# Mutating a nanobody against a Chryseobacterium DUF4136 domain-containing protein

Target sequence: MKKTLFLFLIILSSCLTAQRVKVISGDYNFLKDQKFIKVVFKFEGVTFTKKKISEVQYVANRMGEIEKRSGKEEAEKWKNDWEYSKAKTFQDKFLASWNKNTDIKAATNFEMTKYTLIMEPTWVSQGIFGGIGSIPAEMNSKMSFVETDNPDNILMVVEGIKATGDNVIGIPNNNDRIAECYAKTSKMLALKVDHYTKK

Starting nanobody (VHH), numbered sequentially like the target: QVQLVESGGALVQPGGSLRLSCAASGFTFYLSRMRWYRQAPGKEREWVAGISISGNDIKYEDSVKGRFTISRDDARNTVYLQMNSLKPEDTAVYYCAKLRGNGESGEPNYWGQGTQVTVSS

This is the structural model for those sequences.
């Protein structure tokens, strides 16, 4: 009796804190007959770490830390990796994960789709890399489905909550860990889209 | 089917050089994190080098810094390990690994069969 109730409470608590997608408004029904969706990625207004600092401050802090540890050349290499990740890796990881997990195909260069998914991270933690006490990268996001030709018509808003990257030994690159958060966010949403749009 | 095939391992004298290759197939290589590991006799497998998806950020285990160089060629689906100034303690089976991705944990999920590197004194 008590052990069974205790186990049930632990399981329920884990579900409430687990990474997930949450529909804030609307529903999936408008997607049922769609075969393609355009995706627009935005990176404006993202805050970083527990202190919720701006991207500018986050980049400055990371470059400063790397410069102290490994010199200016390594800091610049990290900055180049950051810009490449924002421009390509994050988006490609989202699209690959989406296209693996549902029949509705996504790309940034679709021009004739009825609907557009706007993907906006809202908060990112790069995690902590290293032995005992490693903390994975984590991301929250806002994802809005709008009419492509009338973006003020919002059909559904979904939040991605606590999507995790990884922090295993041998993966010191925090940008790759954040890229995995994009893949996880996409997987969680695409599985819901697939579930609610199958006839 | 995911496949990783290492090659280039050999017997070399101390101070010599080898270039290892890992040919990959069955997955989207340019979006995958790739690492090199090694395992000496009687020891646990240890991480040696890693390269970011972009190729712009590279990290090494301390004992190989300055001697080993990891690179990737996304057009040929291949990751390389150039090993210079080899020492007897570099004797090991070298493995390339693909890390788990697409929203799962980042543990290695596929390994090659390995290639033997022996540095004789």
């Amino acid at each position: 009796m008590k052990k069974t109730l205790f186990l049930f409470l632990i399981i329920l608590s884990s579900c409430l804190t687990a990474q997930r997608v949450k529909v804030i408004s609307g529903d999936y029904n408008f997607l049922k007959d769609q075969k393609f969706i355009k995706v627009v990625f935005k990176f404006e207004g993202v805050t970083f770490t527990k202190k919720k600092i701006s991207e500018v401050q986050y980049v400055a802090n990371r470059m400063g830390e790397i410069e102290k540890r490994s010199g200016k050349e390594e800091a610049e290499k990290w900055k180049n990796d950051w810009e490449y990740s924002k421009a390509k890796t994050f988006q490609d990881k989202f699209l690959a994960s989406w296209n693996k997990n549902t029949d509705i195909k996504a790309a940034t260069n679709f021009e004739m789709t009825k609907y557009t998914l706007i993907m906006e991270p809202t908060w990112v933690s790069q995690g902590i890399f290293g032995g005992i006490g490693s903390i994975p990268a984590e991301m929250n996001s806002k994802m809005s489905f709008v009419e492509t030709d009338n973006p003020d018509n919002i059909l559904m808003v979904v939040e991605g909550i606590k999507a995790t990257g990884d922090n295993v030994i041998g993966i010191p690159n925090n940008n790759d860990r954040i890229a995995e958060c994009y893949a996880k966010t996409s997987k969680m949403l695409a599985l819901k889209v697939d579930h609610y749009t199958k006839k | 089917q995911v496949q990783l095939v290492e090659s280039g391992g050999a017997l070399v004298q101390p101070g010599g050089s080898l270039r290892l290759s890992c040919a990959a197939s069955g997955f989207t290589f340019y979006l995958s994190r790739m690492r090199w590991y090694r395992q000496a006799p009687g020891k646990e497998r240890e991480w040696v080098a890693g390269i970011s998806i972009s190729g712009n950020d590279i990290k090494y285990e301390d004992s190989v810094k300055g001697r080993f160089t990891i690179s990737r060629d996304d057009a040929r689906n291949t990751v390389y390990l150039q090993m210079n100034s080899l020492k007897p303690e570099d004797t090991a089976v070298y493995y390339c690994a693909k890390l788990r991705g697409n929203g799962e944990s980042g543990e290695p999920n596929y390994w090659g069969q390995g290639t033997q590197v022996t540095v004789s004194s």

All structures and binding outcomes here are computed predictions, not measurements.

## I53R

What is the net effect on binding when the starting design, the initial baseline, receives I53R? A net loss is predicted.

The mutation replaces a branched hydrophobic side chain in CDR2 with a long, positive one. Neither version has a reliable placement on the target, so contacts cannot explain the loss. The baseline keeps I53.

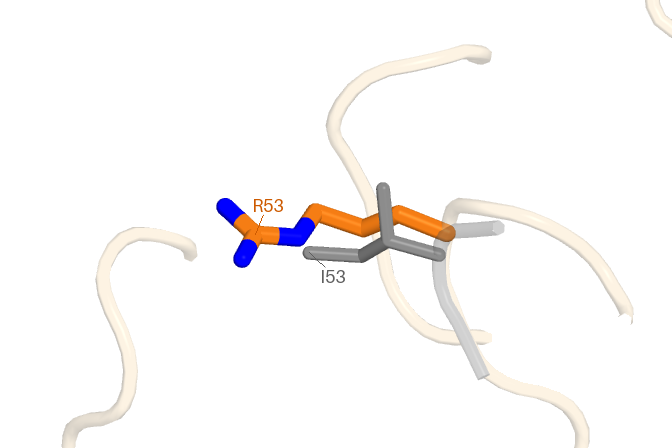
I53R, with the old side chain gray and the new one orange; target residues, blue in other close-ups, are too distant to appear. The close-ups each come from a single predicted structure, whose polar contacts are dashed; the text goes by what most predictions agree on, which may be fewer bonds.

## N56K

Can the N56K candidate out-bind the baseline? No, it is predicted to fall short.

A neutral amide in CDR2 gives way to a positively charged lysine. How the nanobody sits is uncertain both before and after, leaving the cause open. N56 stays.

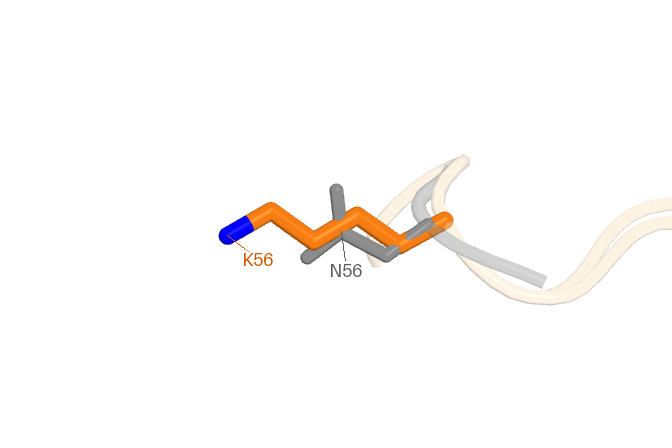
N56K, with no target residue near enough to draw.

## S54E+E104R

Should someone ordering S54E+E104R expect better or worse binding than the baseline offers? Worse; predicted binding drops.

This candidate adds a negative charge to CDR2 and turns one in CDR3 positive. With no dependable pose and neither mutation tested alone, the loss cannot be assigned to either. Both are dropped.

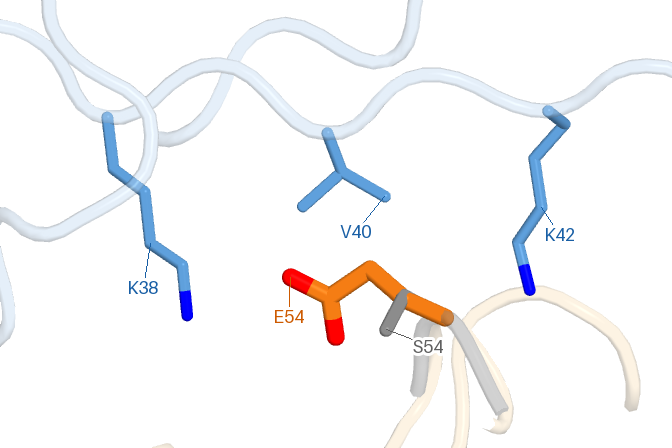
S54E, shown with target K38, V40 and K42.

## N102K

Is the N102K candidate a stronger binder than the baseline? No, it is modelled as weaker.

Lysine lengthens this CDR3 side chain and gives it a charge, but the complex remains too uncertain to supply a structural reason. The starting design is still the baseline.

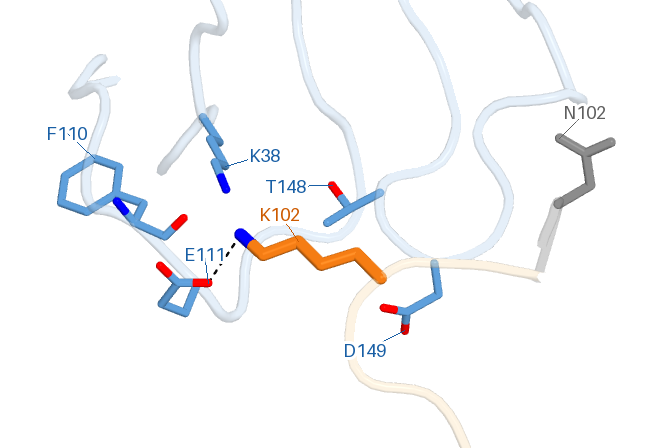
N102K, shown with target K38, F110, E111, T148 and D149.

## R33Y+N56R

Is R33Y+N56R worth synthesizing if the goal is tighter binding? No, it is expected to bind worse.

CDR1 trades an arginine for an aromatic ring, while CDR2 gains an arginine. No trustworthy binding arrangement emerges, and the effects of the mutations cannot be separated. The pair is set aside.

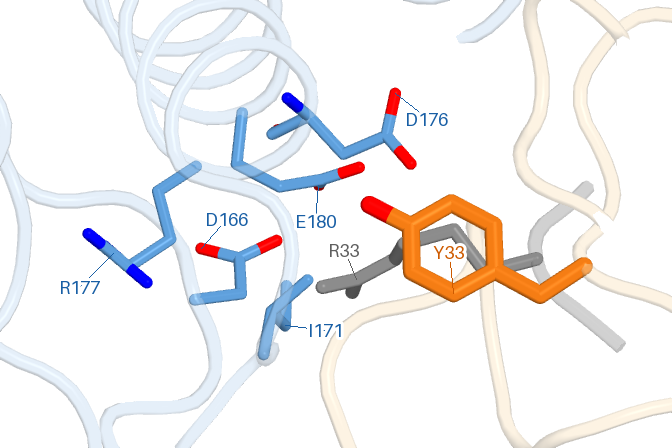
R33Y, shown with target D166, I171, D176, R177 and E180.

## R33Y+R35K

Does R33Y+R35K hold on to the target more tightly than the baseline? Seemingly yes, according to the prediction.

With these CDR1 mutations, the nanobody gains a credible pose. Its Y33 rests against P172 and N173 in a target loop, and K35, still positive but smaller than arginine, grazes target G170.

Aromatic rings often pack well against proline, yet Y33 also appears in the unsuccessful pairing with N56R. The accompanying mutation therefore seems to matter, although neither R33Y nor R35K is isolated here. Both enter the baseline.

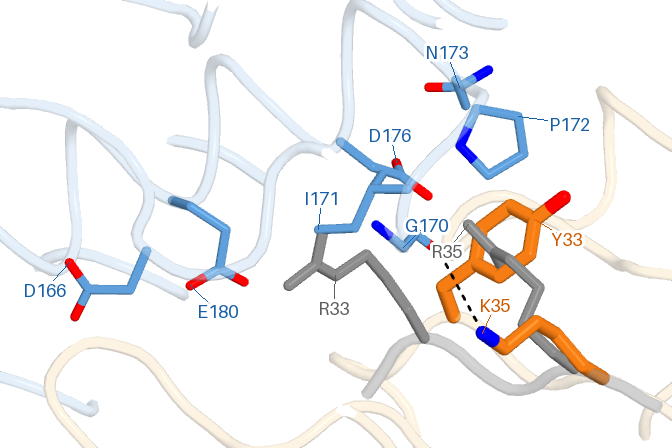
R33Y+R35K, shown with target D166, G170, I171, P172, N173, D176 and E180.

## I53Y

What does I53Y do to binding overall? It brings a large predicted loss.

In the baseline, I53 packs against target T89 and D176, and its backbone hydrogen-bonds to D176. With tyrosine, the nanobody no longer docks convincingly. The site may suit a compact hydrophobic side chain and lack room for a ring. I53 is retained.

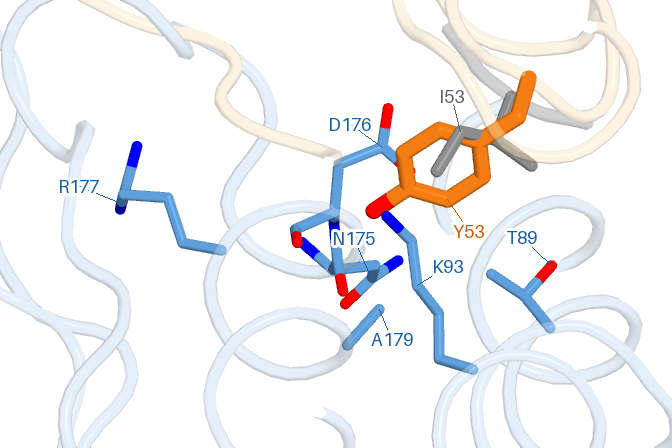
I53Y, shown with target T89, K93, N175, D176, R177 and A179.

## S54N+N102L

Can S54N+N102L out-bind the baseline? No, the prediction is roughly a tie.

The binder's S54 hydrogen-bonds to target D81 and lies against Y84, whereas N54 only brushes them. In CDR3, N102 makes glancing contact with target residues including D166, E180 and K184; L102 instead packs against target A96 and forms a backbone hydrogen bond to E180.

Elsewhere, binder Y30 and L99 lose their packing against target K88 and G170, respectively, and binder R100 loses its backbone hydrogen bond to target N167. Gains and losses may cancel. The baseline is unchanged.

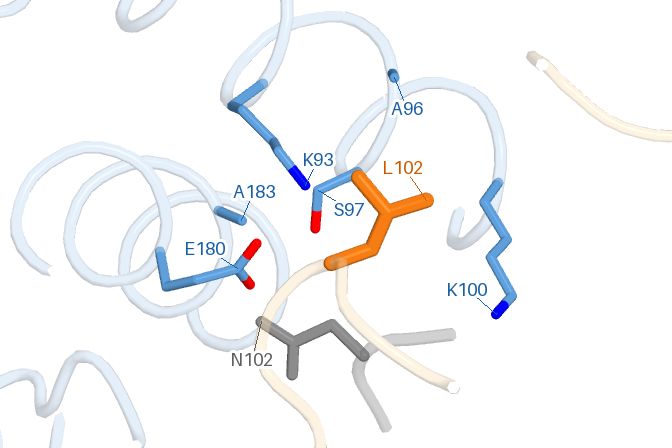
N102L in the S54N+N102L candidate, shown with target K93, A96, S97, K100, E180 and A183.

## N56S+N102L

Would an order of N56S+N102L deliver a better or worse binder than the baseline? Neither; computed binding is about the same.

Where binder N56 leans on target D81, the serine hydrogen-bonds to it. L102 again replaces light contacts with packing against target A96 and a backbone hydrogen bond to E180.

Binder Y33 gains contact with target I171 as binder L99 loses it. Binder E104 gains a salt bridge to target K100, but the backbone bond from binder R100 to target N167 disappears. The exchange appears even, and neither mutation is kept.

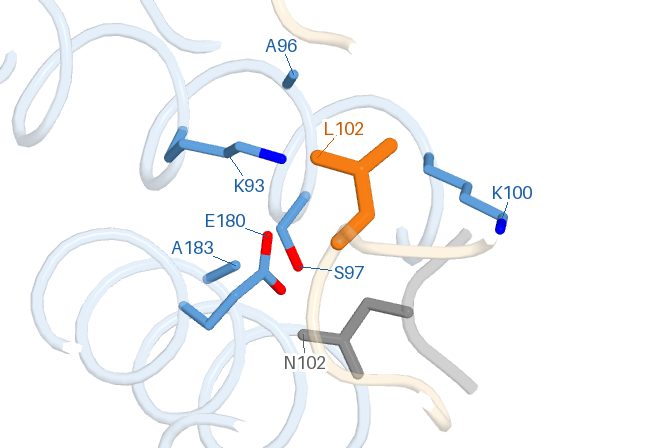
N102L in the N56S+N102L candidate, shown with target K93, A96, S97, K100, E180 and A183.

## G103D

Is G103D a stronger binder than the baseline? Yes, it is predicted to be stronger.

Glycine at this CDR3 position offers only a backbone hydrogen bond to target D166. Aspartate engages a target helix, forming salt bridges with K93 and K100, packing against A96 and S97, and making a backbone hydrogen bond to K100. Binder N102 also gains a hydrogen bond to the backbone of target T164.

Pairing with the lysines plausibly outweighs both repulsion from nearby target E180 and the lost backbone bond between binder R100 and target N167. The baseline becomes R33Y+R35K+G103D.

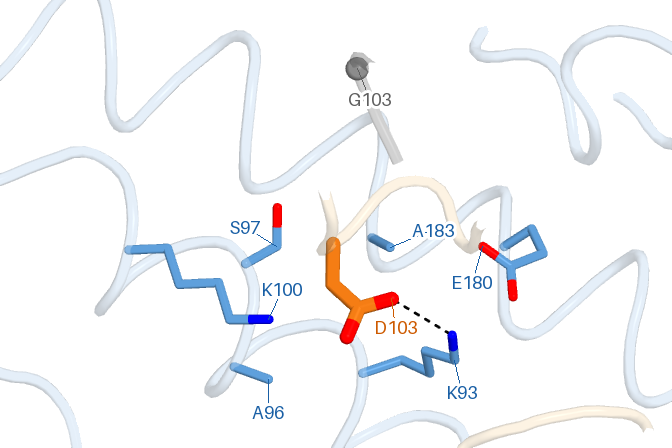
G103D, shown with target K93, A96, S97, K100, E180 and A183.

## N102F

Is N102F worth making for tighter binding? No, it is expected to bind far worse.

In this baseline, N102 hydrogen-bonds to target N167 and to the backbone of T164 and E180, while nestling against E180, A183 and K184. Phenylalanine has no side-chain hydrogen bonds to offer, and the pose becomes unreliable.

Leucine is tolerated in the earlier paired candidates, so the trouble may be the ring's bulk, or a greater reliance on asparagine once D103 is present. N102 stays.

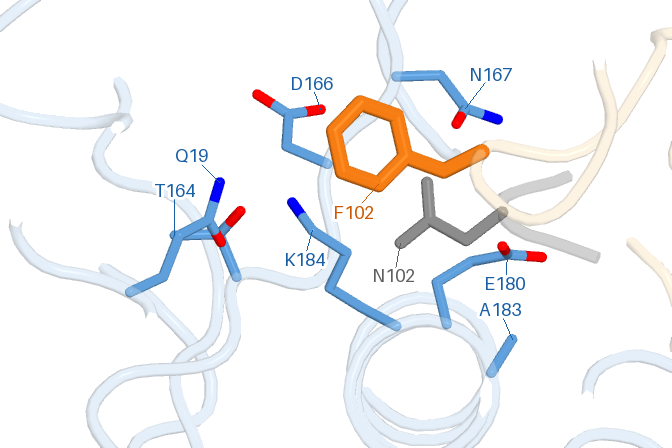
N102F, shown with target T164, D166, N167, E180, A183 and K184.

## D103L

Does D103L grip the target more tightly? Seemingly not; its modelled grip loosens sharply.

Leucine cannot reproduce the aspartate's salt bridges to target K93 and K100, and no convincing complex remains. Glycine supports a pose without any charge, so placing a hydrophobic side chain among charged residues probably carries an additional cost. The baseline keeps D103.

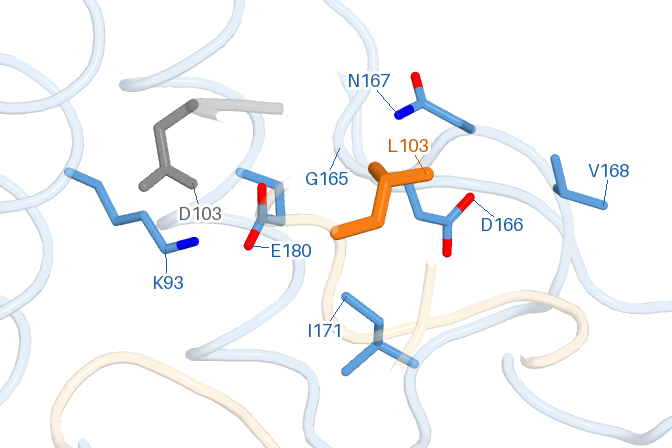
D103L, shown with target K93, G165, D166, N167, V168, I171 and E180.

## S52H+G101Y

What is the net effect of adding S52H+G101Y to the baseline? A large loss in predicted binding.

In CDR2, S52 hydrogen-bonds to target D81 and sits against N173. In CDR3, G101 skims target K93, N167 and E180. With rings replacing both small residues, the nanobody has no well-defined placement. Crowding or lost glycine flexibility could be responsible, but neither mutation can be singled out. Both are discarded.

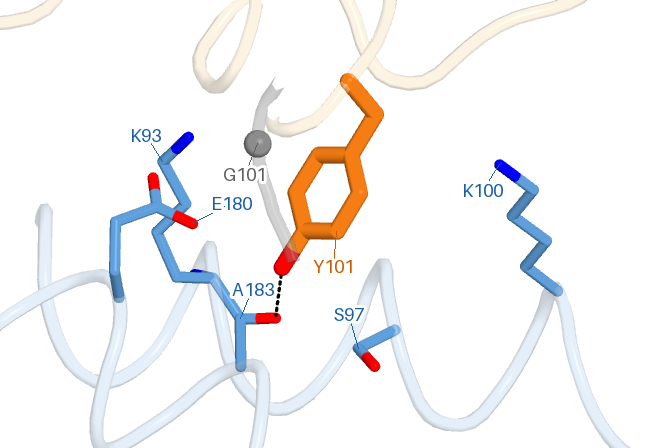
G101Y, shown with target K93, S97, K100, E180 and A183.

## I53H

Can I53H bind more strongly than the baseline? No, it is predicted to fall far short.

Isoleucine still packs against target T89 and D176, with a backbone hydrogen bond to D176, while the histidine candidate cannot be positioned reliably. Arginine and tyrosine also lose here on their respective baselines, suggesting a preference for isoleucine's branched, nonpolar shape. I53 remains.

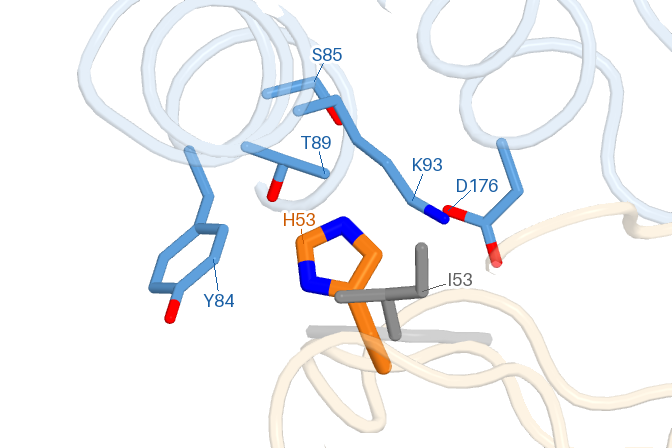
I53H, shown with target Y84, S85, T89, K93 and D176.

## Y33R

For someone deciding whether to order Y33R, does it bind better or worse than the baseline? Better; predicted binding improves.

Y33 lies against target P172 and N173. Arginine instead forms salt bridges with target D166 and E180 and packs along I171, D176 and E180, so its charge plausibly complements this acidic patch. Binder W47 and L99 gain packing against target G170 and V168, respectively, although binder L31 loses a backbone hydrogen bond to target K93.

This mutation restores the starting residue, now alongside K35 and D103, and is kept. It shows that a mutation accepted as part of a pair need not be the best choice at its own position.

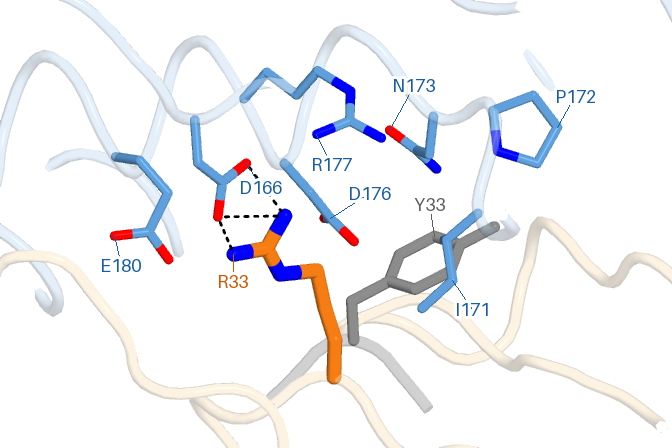
Y33R, shown with target D166, I171, P172, N173, D176, R177 and E180.

## R35K+G103D and what the target favors

The best design overall differs from the start by R35K+G103D. It is predicted to bind far better, with moderate confidence in the modelled interface.

Its sequence: QVQLVESGGALVQPGGSLRLSCAASGFTFYLSRMKWYRQAPGKEREWVAGISISGNDIKYEDSVKGRFTISRDDARNTVYLQMNSLKPEDTAVYYCAKLRGNDESGEPNYWGQGTQVTVSS

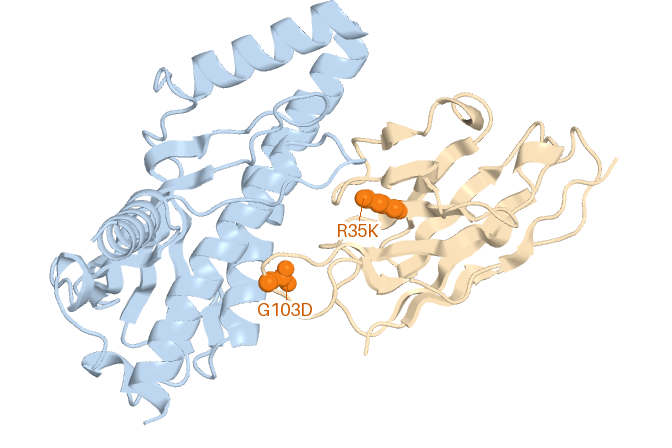
The whole final complex, with the target pale blue, the binder pale orange and the side chains changed by R35K+G103D as orange spheres.

The predictions favor a binder that matches the target's charges patch by patch. Arginine at binder position 33 meets target D166 and E180, while aspartate at 103 meets target K93 and K100, with binder E104 also pairing with K100. Asparagine at 102 adds hydrogen bonds to the target backbone.

In CDR2, they favor isoleucine at 53 against target T89 and D176, with small polar residues at 52, 54 and 56 near target D81, Y84 and N173. Positions 54 and 56 appear to tolerate modest polar substitutions. Binder K35, W47, K59 and L99 line the target loop from V168 to P172, and binder Y30 and L31 rest on the helix around target D92, though none of these is tested alone.

The predictions argue against aromatic or long, charged residues at binder position 53, phenylalanine at 102, leucine at 103, and enlarging 52 and 101 together. They also give no support to adding positive charge indiscriminately: the added charges they favor each have an oppositely charged partner on the target.